# Mutating a nanobody against the ATP synthase epsilon chain

A phenylalanine on a β-strand, surrounded by hydrophobic residues and a nearby loop aspartate, marks this site on the bacterial ATP synthase epsilon chain.

Target: MKTFQLDIVTPRQLFYSGPAEQLSFQSVDGSYGVLPGHEPTLTALSEGEVSFVVDGEWRYAVTSDGFVEIMPGYVRMLTMAAVRPEDIDAQRAQRAKERAQEQLKHQQNQQDYFRSQAALARALTRLKYARRKSS

Starting nanobody: QVQLQESGGGLVQAGGSLRLSCAASGRTFSIKIVGWFRQAPGTEREFVAAIDWSEGSPYYADSVKGRFTISIDKAKNTVYLQMNSLKPEDTAVYYCAAKASTGRGRSRLYWGQGTQVTVSS

Backbone model:
């Protein structure tokens, strides 16, 4: 077996669902790697970069805290937020546009939107800071 | 540094309800996310629900969506799992788990001892 099923799931969406050849993420004890056939394991996901291989090509996400459920044939990564690095500014622009459109109907949804984006922005900022401070 | 204690398990009829509690103590300010997991005899531990400690955003496994509700009372440092419309397949030991910061960008995964839920047909 050369692949396993990878699901990266958030409360809002299924960020990725499909085959993967390899997965790497940040856990409580540093970087953690998964290949097909990994023994059953449940571990924590720390905010940071996630990388995985699909059809021989690397793909990346930035995630918040969560949990990772690992089985021989699948991995389910459960996180509160996930985004591709290249989509950060586009996602902010789209959500700001959606917020403006929603203000025509309901003002309350604006605060919830900002809280979700603020959490992701803090995670990305901490990632930048950690890289500058690493030895 | 963080201790977790589950309670509220027991025997209940199919279709009934139970509310589980997970009381956190110790360095509770360092908790980032709390989750409920369950394990039936002869199976691997599986995810049930999780909640962000600070934002309170819940997440559920597909098998429990619409029936279970996770919530948090930060004043009491307690996470709840309200389980409605219980089925025999929900029978398991339910575990609370927390990911908490230990400083310097490090964290740790803490587990409770578990509470038994048995749903009779």
């Amino acid at each position: 077996m050369k692949t396993f099923q990878l699901d990266i799931v958030t409360p809002r969406q299924l960020f990725y669902s499909g085959p993967a050849e390899q997965l790497s993420f940040q856990s409580v004890d540093g970087s953690y790697g998964v290949l097909p056939g990994h023994e059953p394991t449940l571990t924590a996901l720390s905010e940071g970069e996630v990388s995985f291989v699909v059809d021989g090509e690397w793909r990346y996400a930035v995630t918040s805290d969560g949990f990772v459920e690992i089985m021989p044939g699948y991995v389910r990564m459960l996180t509160m937020a996930a985004v591709r690095p290249e989509d950060i500014d586009a996602q902010r622009a789209q959500r700001a546009k959606e917020r403006a459109q929603e203000q025509l109907k309901h003002q309350q949804n604006q605060q919830d939107y900002f809280r979700s984006q603020a959490a992701l922005a803090r995670a990305l900022t901490r990632l930048k800071y950690a890289r500058r401070k690493s030895s | 540094q963080v201790q977790l204690q589950e309670s509220g398990g027991g025997l209940v009829q199919a279709g009934g309800s139970l509310r589980l509690s997970c009381a956190a103590s110790g360095r509770t300010f360092s908790i980032k996310i709390v989750g409920w997991f369950r394990q039936a005899p002869g199976t691997e531990r599986e995810f049930v629900a999780a909640i962000d400690w600070s934002e309170g955003s819940p997440y559920y496994a597909d098998s429990v969506k619409g029936r279970f509700t996770i919530s948090i009372d930060k004043a009491k440092n307690t996470v709840y799992l309200q389980m409605n419309s219980l089925k025999p397949e929900d029978t398991a030991v339910y575990y609370c788990a927390a990911k908490a910061s230990t400083g310097r960008g490090r964290s740790r995964l803490y587990w409770g001892q578990g509470t038994q839920v048995t749903v009779s047909s």

All structures and binding changes here are computed predictions, unconfirmed by measurement. Numbering is sequential along each chain, not an antibody scheme. Every mutation is in the nanobody, and each trial is compared with the parent sequence, the best design so far.

## Trial 1: S107F + R108M

In CDR3, S107 hydrogen-bonds to target S46, and R108 grazes target V28. Does binding survive S107F + R108M intact?

Result: No, it is predicted to weaken. F107 only brushes V28, and M108 makes no lasting contact. The lost hydrogen bond may matter, but neither mutation is isolated.

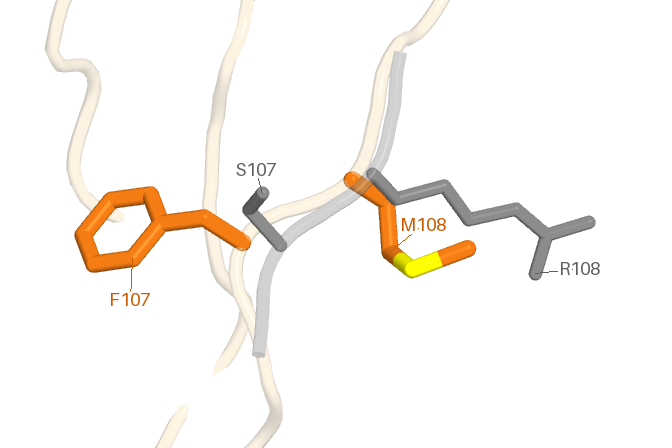
S107F + R108M, with the old binder overlaid on the new pose and no target residue near enough to draw; close-ups show old side chains gray, new ones orange and target residues blue. The close-ups each come from a single predicted structure, whose polar contacts are dashed; the discussion ignores those that don't recur across predictions.

## Trial 2: I33W

I33 in CDR1 rests against target D65, G66, F67 and M80. After I33W, how well does this binder bind?

Result: Probably far less well. No reliable pose emerges, so tryptophan may be hard to accommodate among the current neighbors.

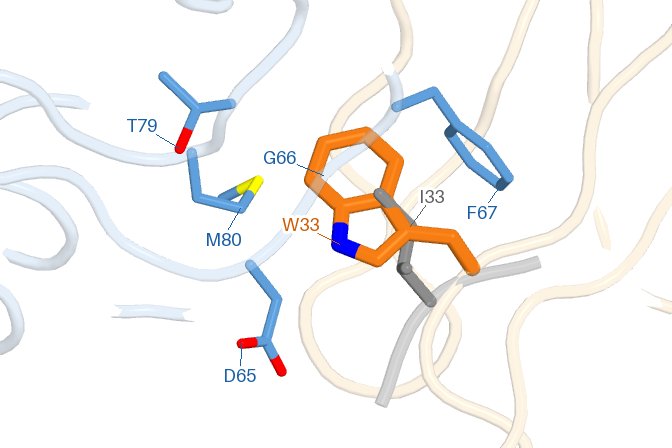
I33W with target D65, G66, F67, T79 and M80.

## Trial 3: S54R + S107F

S54 in CDR2 has no stable target contact, while S107 bonds to target S46. Would you keep S54R + S107F or drop it?

Result: Drop it; predicted binding suffers badly. The complex is too uncertain to show which mutation is responsible.

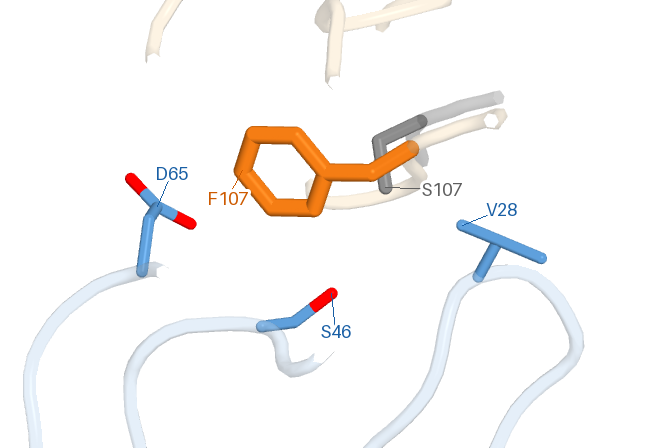
S107F overlaid on the parent's pose, with target V28, S46 and D65.

## Trial 4: D52T + S107F

D52 in CDR2 lies against target M80, and S107 bonds to target S46. Is binding enhanced by D52T + S107F?

Result: No, it is predicted to be greatly diminished, with no dependable pose. Phenylalanine at 107, shared with the earlier pairs, is the likelier cause.

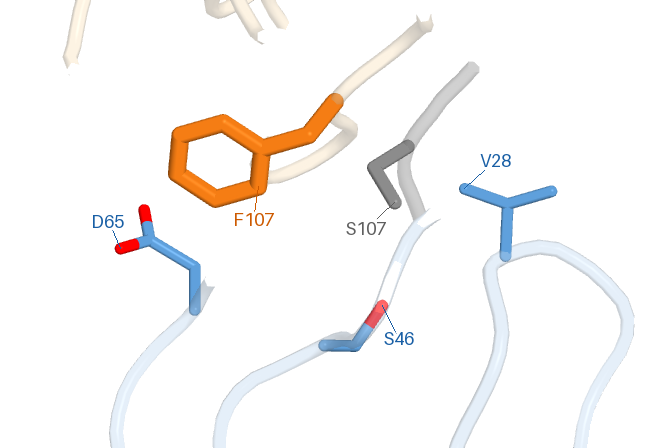
S107F with target V28, S46 and D65.

## Trial 5: S57H

S57 in CDR2 just reaches target M80. How would S57H change the interaction?

Result: It is expected to weaken it. H57 finds no consistent partner, though so small a contact change hardly explains the decline.

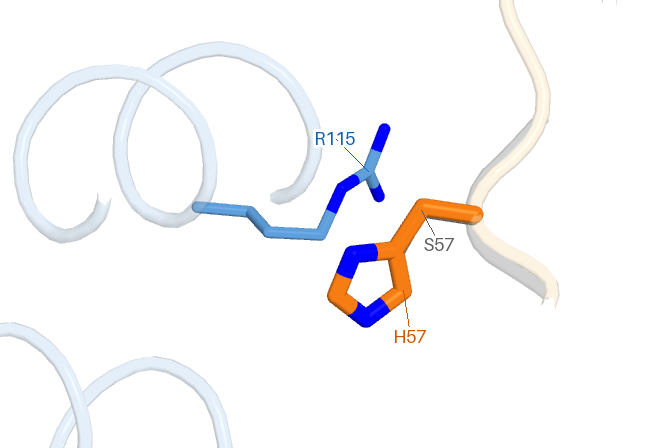
S57H near target R115, with the old binder overlaid on the new pose.

## Trial 6: I33W + K99V

I33 touches target D65, G66, F67 and M80. K99 in CDR3 lies along target A44, L45 and S46 and forms a salt bridge with D65. Does binding survive I33W + K99V intact?

Result: Yes, and it is predicted to improve, making this the parent sequence. W33 retains isoleucine's partners, adds target T79 and hydrogen-bonds to the D65 backbone. V99 gives up the salt bridge and sits against target A44 and F67.

Since I33W alone fares poorly, the shorter valine may make room for the indole ring near D65. K99V is not tested alone, so its own contribution is unknown.

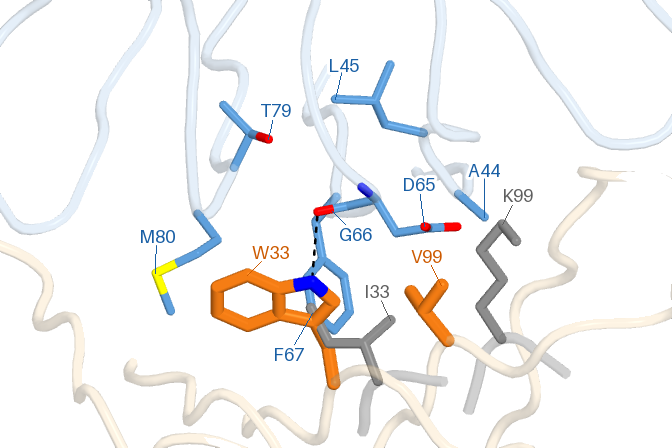
I33W + K99V with target A44, L45, D65, G66, F67, T79 and M80.

## Trial 7: S107F

S107 now makes a backbone hydrogen bond with target S46 and also bonds to target D65. After S107F, how well does this binder bind?

Result: Probably much less well, and the pose becomes unreliable. Phenylalanine lacks serine's hydroxyl and may be too bulky beside these polar loops.

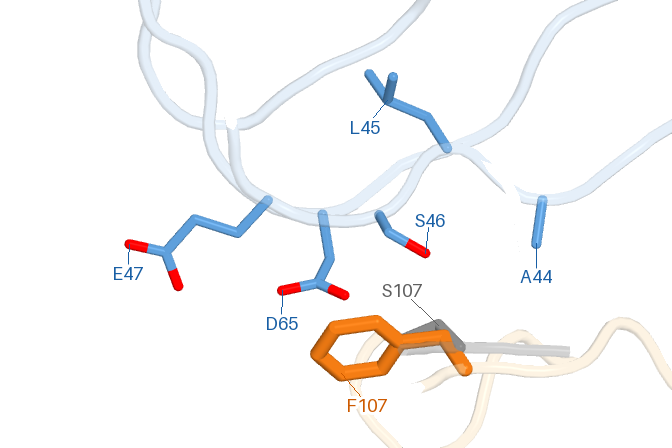
S107F overlaid on the parent's pose, with target A44, L45, S46, E47 and D65.

## Trial 8: S54R + S107F

S54 still has no regular partner, while S107 bonds to target S46 and D65. Would you keep S54R + S107F on this parent or drop it?

Result: Drop it; computed binding falls sharply, without a trustworthy pose. S107F alone does the same, so little can be said about R54.

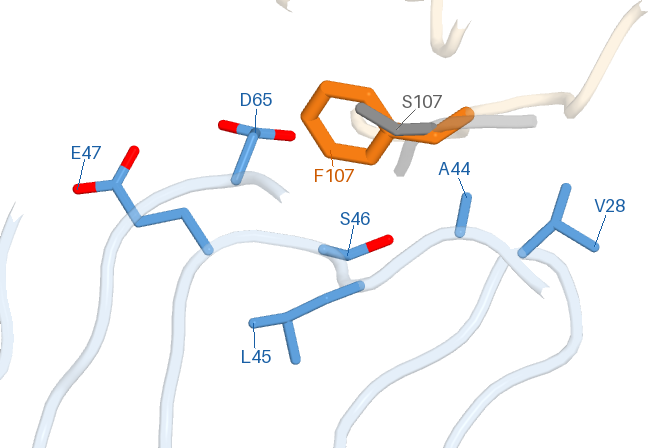
S107F overlaid on the parent's pose, with target V28, A44, L45, S46, E47 and D65.

## Trial 9: Y59I

Y59 in CDR2 covers target V9, T10, P11 and L78 and hydrogen-bonds to the T79 backbone. Is binding enhanced by Y59I?

Result: Yes, greatly enhanced in the prediction, and this becomes the parent sequence. I59 loses the hydrogen bond but keeps the packing partners. A compact, branched side chain probably fits this largely nonpolar patch better than a ring.

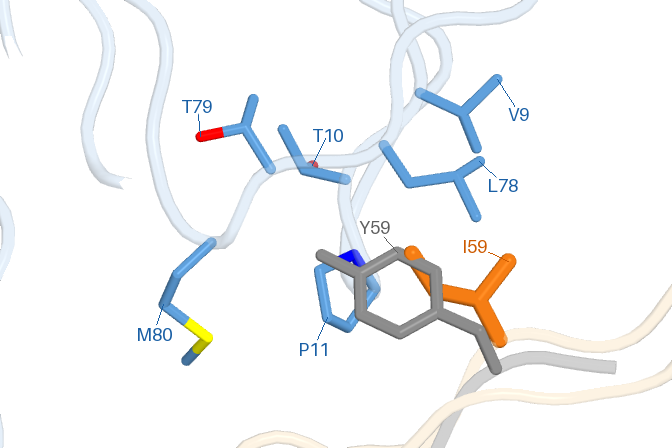
Y59I with target V9, T10, P11, L78, T79 and M80.

## Trial 10: D52E + I59Y

D52 touches target M80, and I59 contacts target V9, T10, P11 and L78. How would D52E + I59Y change the interaction?

Result: It is predicted to weaken it, although both positions keep their partners. Reversing the favorable Y59I could account for this, leaving the effect of E52 unclear.

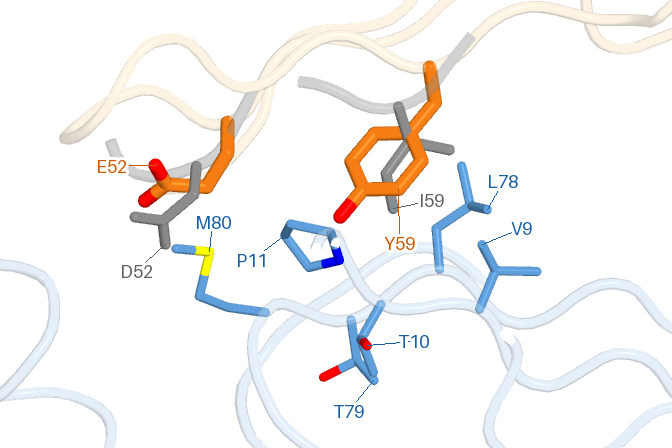
D52E + I59Y with target V9, T10, P11, L78, T79 and M80.

## Trial 11: S107F

With I59 in place, S107 still bonds to target S46 and D65. Does binding survive S107F intact?

Result: No, modelled binding weakens greatly. F107 leans on D65 without either hydrogen bond, and binder R108 loses contact with target V28. The ring probably disturbs how CDR3 sits.

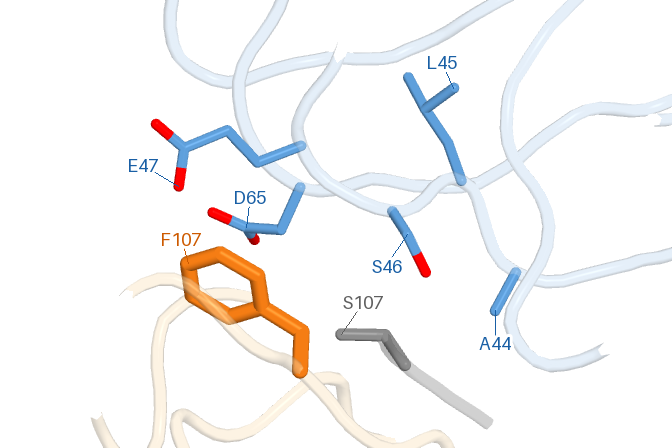
S107F with target A44, L45, S46, E47 and D65.

## Trial 12: D52T

D52 holds its carboxylate beside the hydrophobic target M80. After D52T, how well does this binder bind?

Result: Probably better than before, so this becomes the parent sequence. T52 still touches M80. Binder W33 gains packing and a further hydrogen bond with target D65, while S107 loses its bond to that aspartate. A small, neutral residue plausibly suits methionine better than a charged one, a benefit that S107F may mask in trial 4.

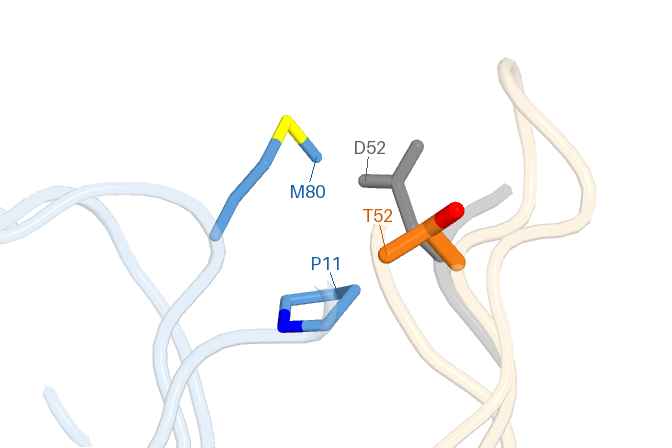
D52T with target P11 and M80.

## Trial 13: I59W

I59 fits against target V9, T10, P11 and L78. Would you keep I59W or drop it?

Result: Drop it; binding is expected to suffer greatly. Of those partners, W59 keeps only V9 and L78. Binder W33 loses its newly gained D65 contacts, and binder G105 loses a backbone bond to target E47. The large ring may shift the whole nanobody.

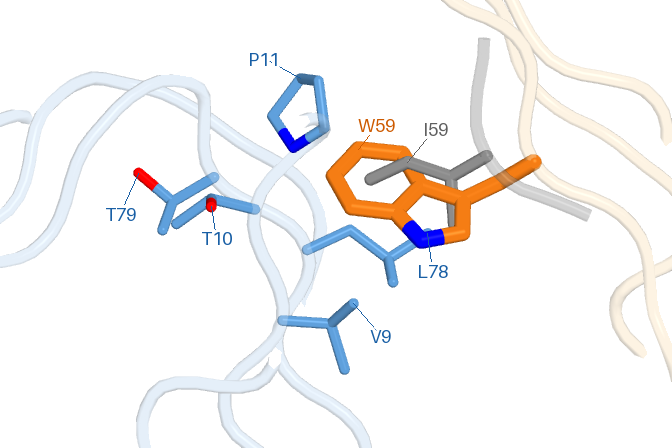
I59W with target V9, T10, P11, L78 and T79.

## Trial 14: T52M + I59R

T52 meets target M80, and I59 occupies the patch around target V9 and L78. Is binding enhanced by T52M + I59R?

Result: No, predicted binding is sharply diminished, and no pose is convincing. A charge on that nonpolar patch may be costly, but the longer M52 could also contribute.

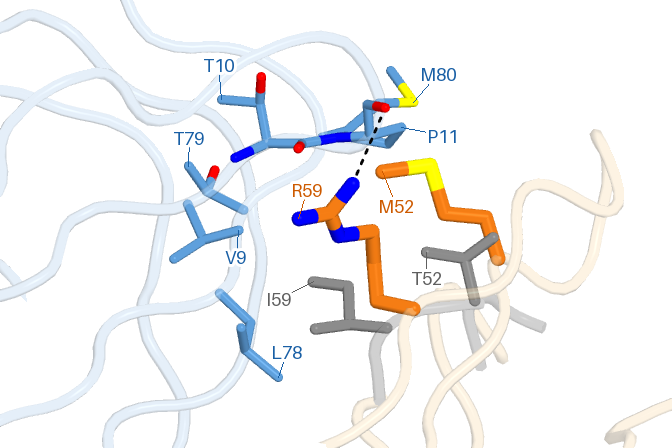
T52M + I59R with target V9, T10, P11, L78, T79 and M80.

## Trial 15: I59Q

I59 offers a purely hydrocarbon side chain to target V9, T10, P11 and L78. How would I59Q change the interaction?

Result: It would weaken it greatly, according to the prediction. Q59 hydrogen-bonds to the T10 backbone but loses the packing, and binder W33 and R108 lose contacts too. As with tyrosine, a hydrogen bond seems a poor substitute for a snug hydrophobic fit.

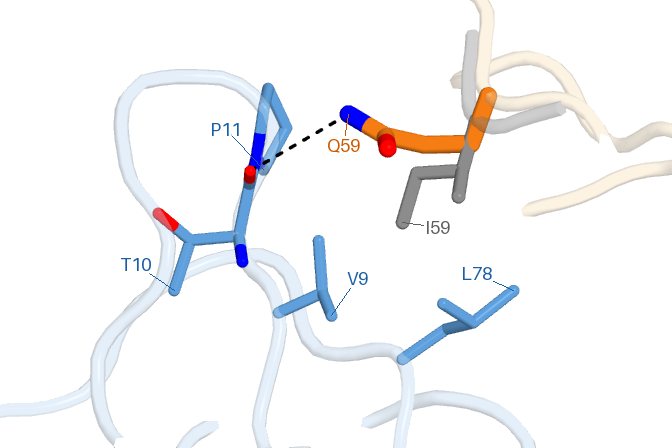
I59Q with target V9, T10, P11 and L78.

## Trial 16: G35F + E55P

G35 in CDR1 skims target F67, and E55 in CDR2 rests on target M80. Does binding survive G35F + E55P intact?

Result: No, it is predicted to weaken severely. F35 reaches target F67 and L78, but binder W33 loses contacts with F67 and D65, and P55 has no steady partner. The new ring may displace W33, though proline could also distort CDR2.

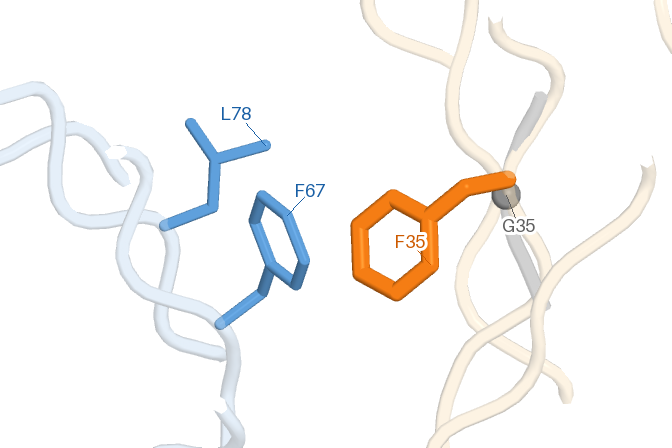
G35F with target F67 and L78.

## What this target wants

The best design comes from trial 12 and carries I33W + D52T + Y59I + K99V. It has a confidently modelled interface and is predicted to bind far better than the start.

Final nanobody: QVQLQESGGGLVQAGGSLRLSCAASGRTFSIKWVGWFRQAPGTEREFVAAITWSEGSPIYADSVKGRFTISIDKAKNTVYLQMNSLKPEDTAVYYCAAVASTGRGRSRLYWGQGTQVTVSS

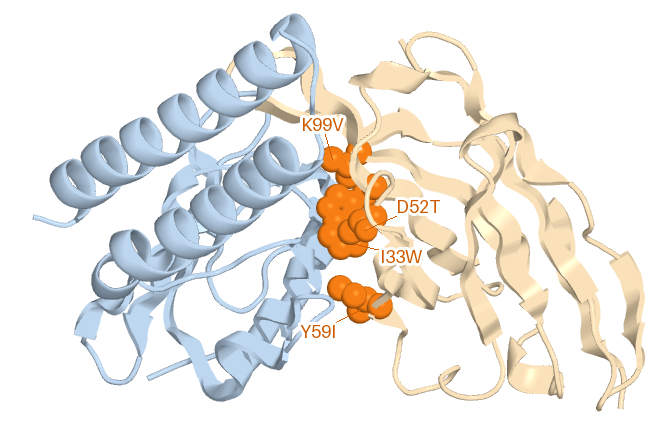
The final complex, with the target pale blue, the binder pale orange and side chains that differ from the start as orange spheres.

The predictions favor hydrophobic cover over target F67, with binder W33 and V99 introduced together so that tryptophan can also bond to target D65. Binder F37, A50 and L109 complete that cover, while framework F47 and W111 meet target L78 and L42, respectively. None of these supporting positions is varied here.

The predictions also favor compact, nonpolar isoleucine at binder position 59, against target V9, T10, P11 and L78, and small, neutral threonine at 52, beside target M80. Serine at 107 keeps a backbone bond to target S46.

They argue against phenylalanine at 107, aromatic or polar residues at 59, histidine at 57, W33 alongside K99, and the G35F + E55P pair. At this site, a close fit appears to matter more than extra bulk or keeping every polar bond.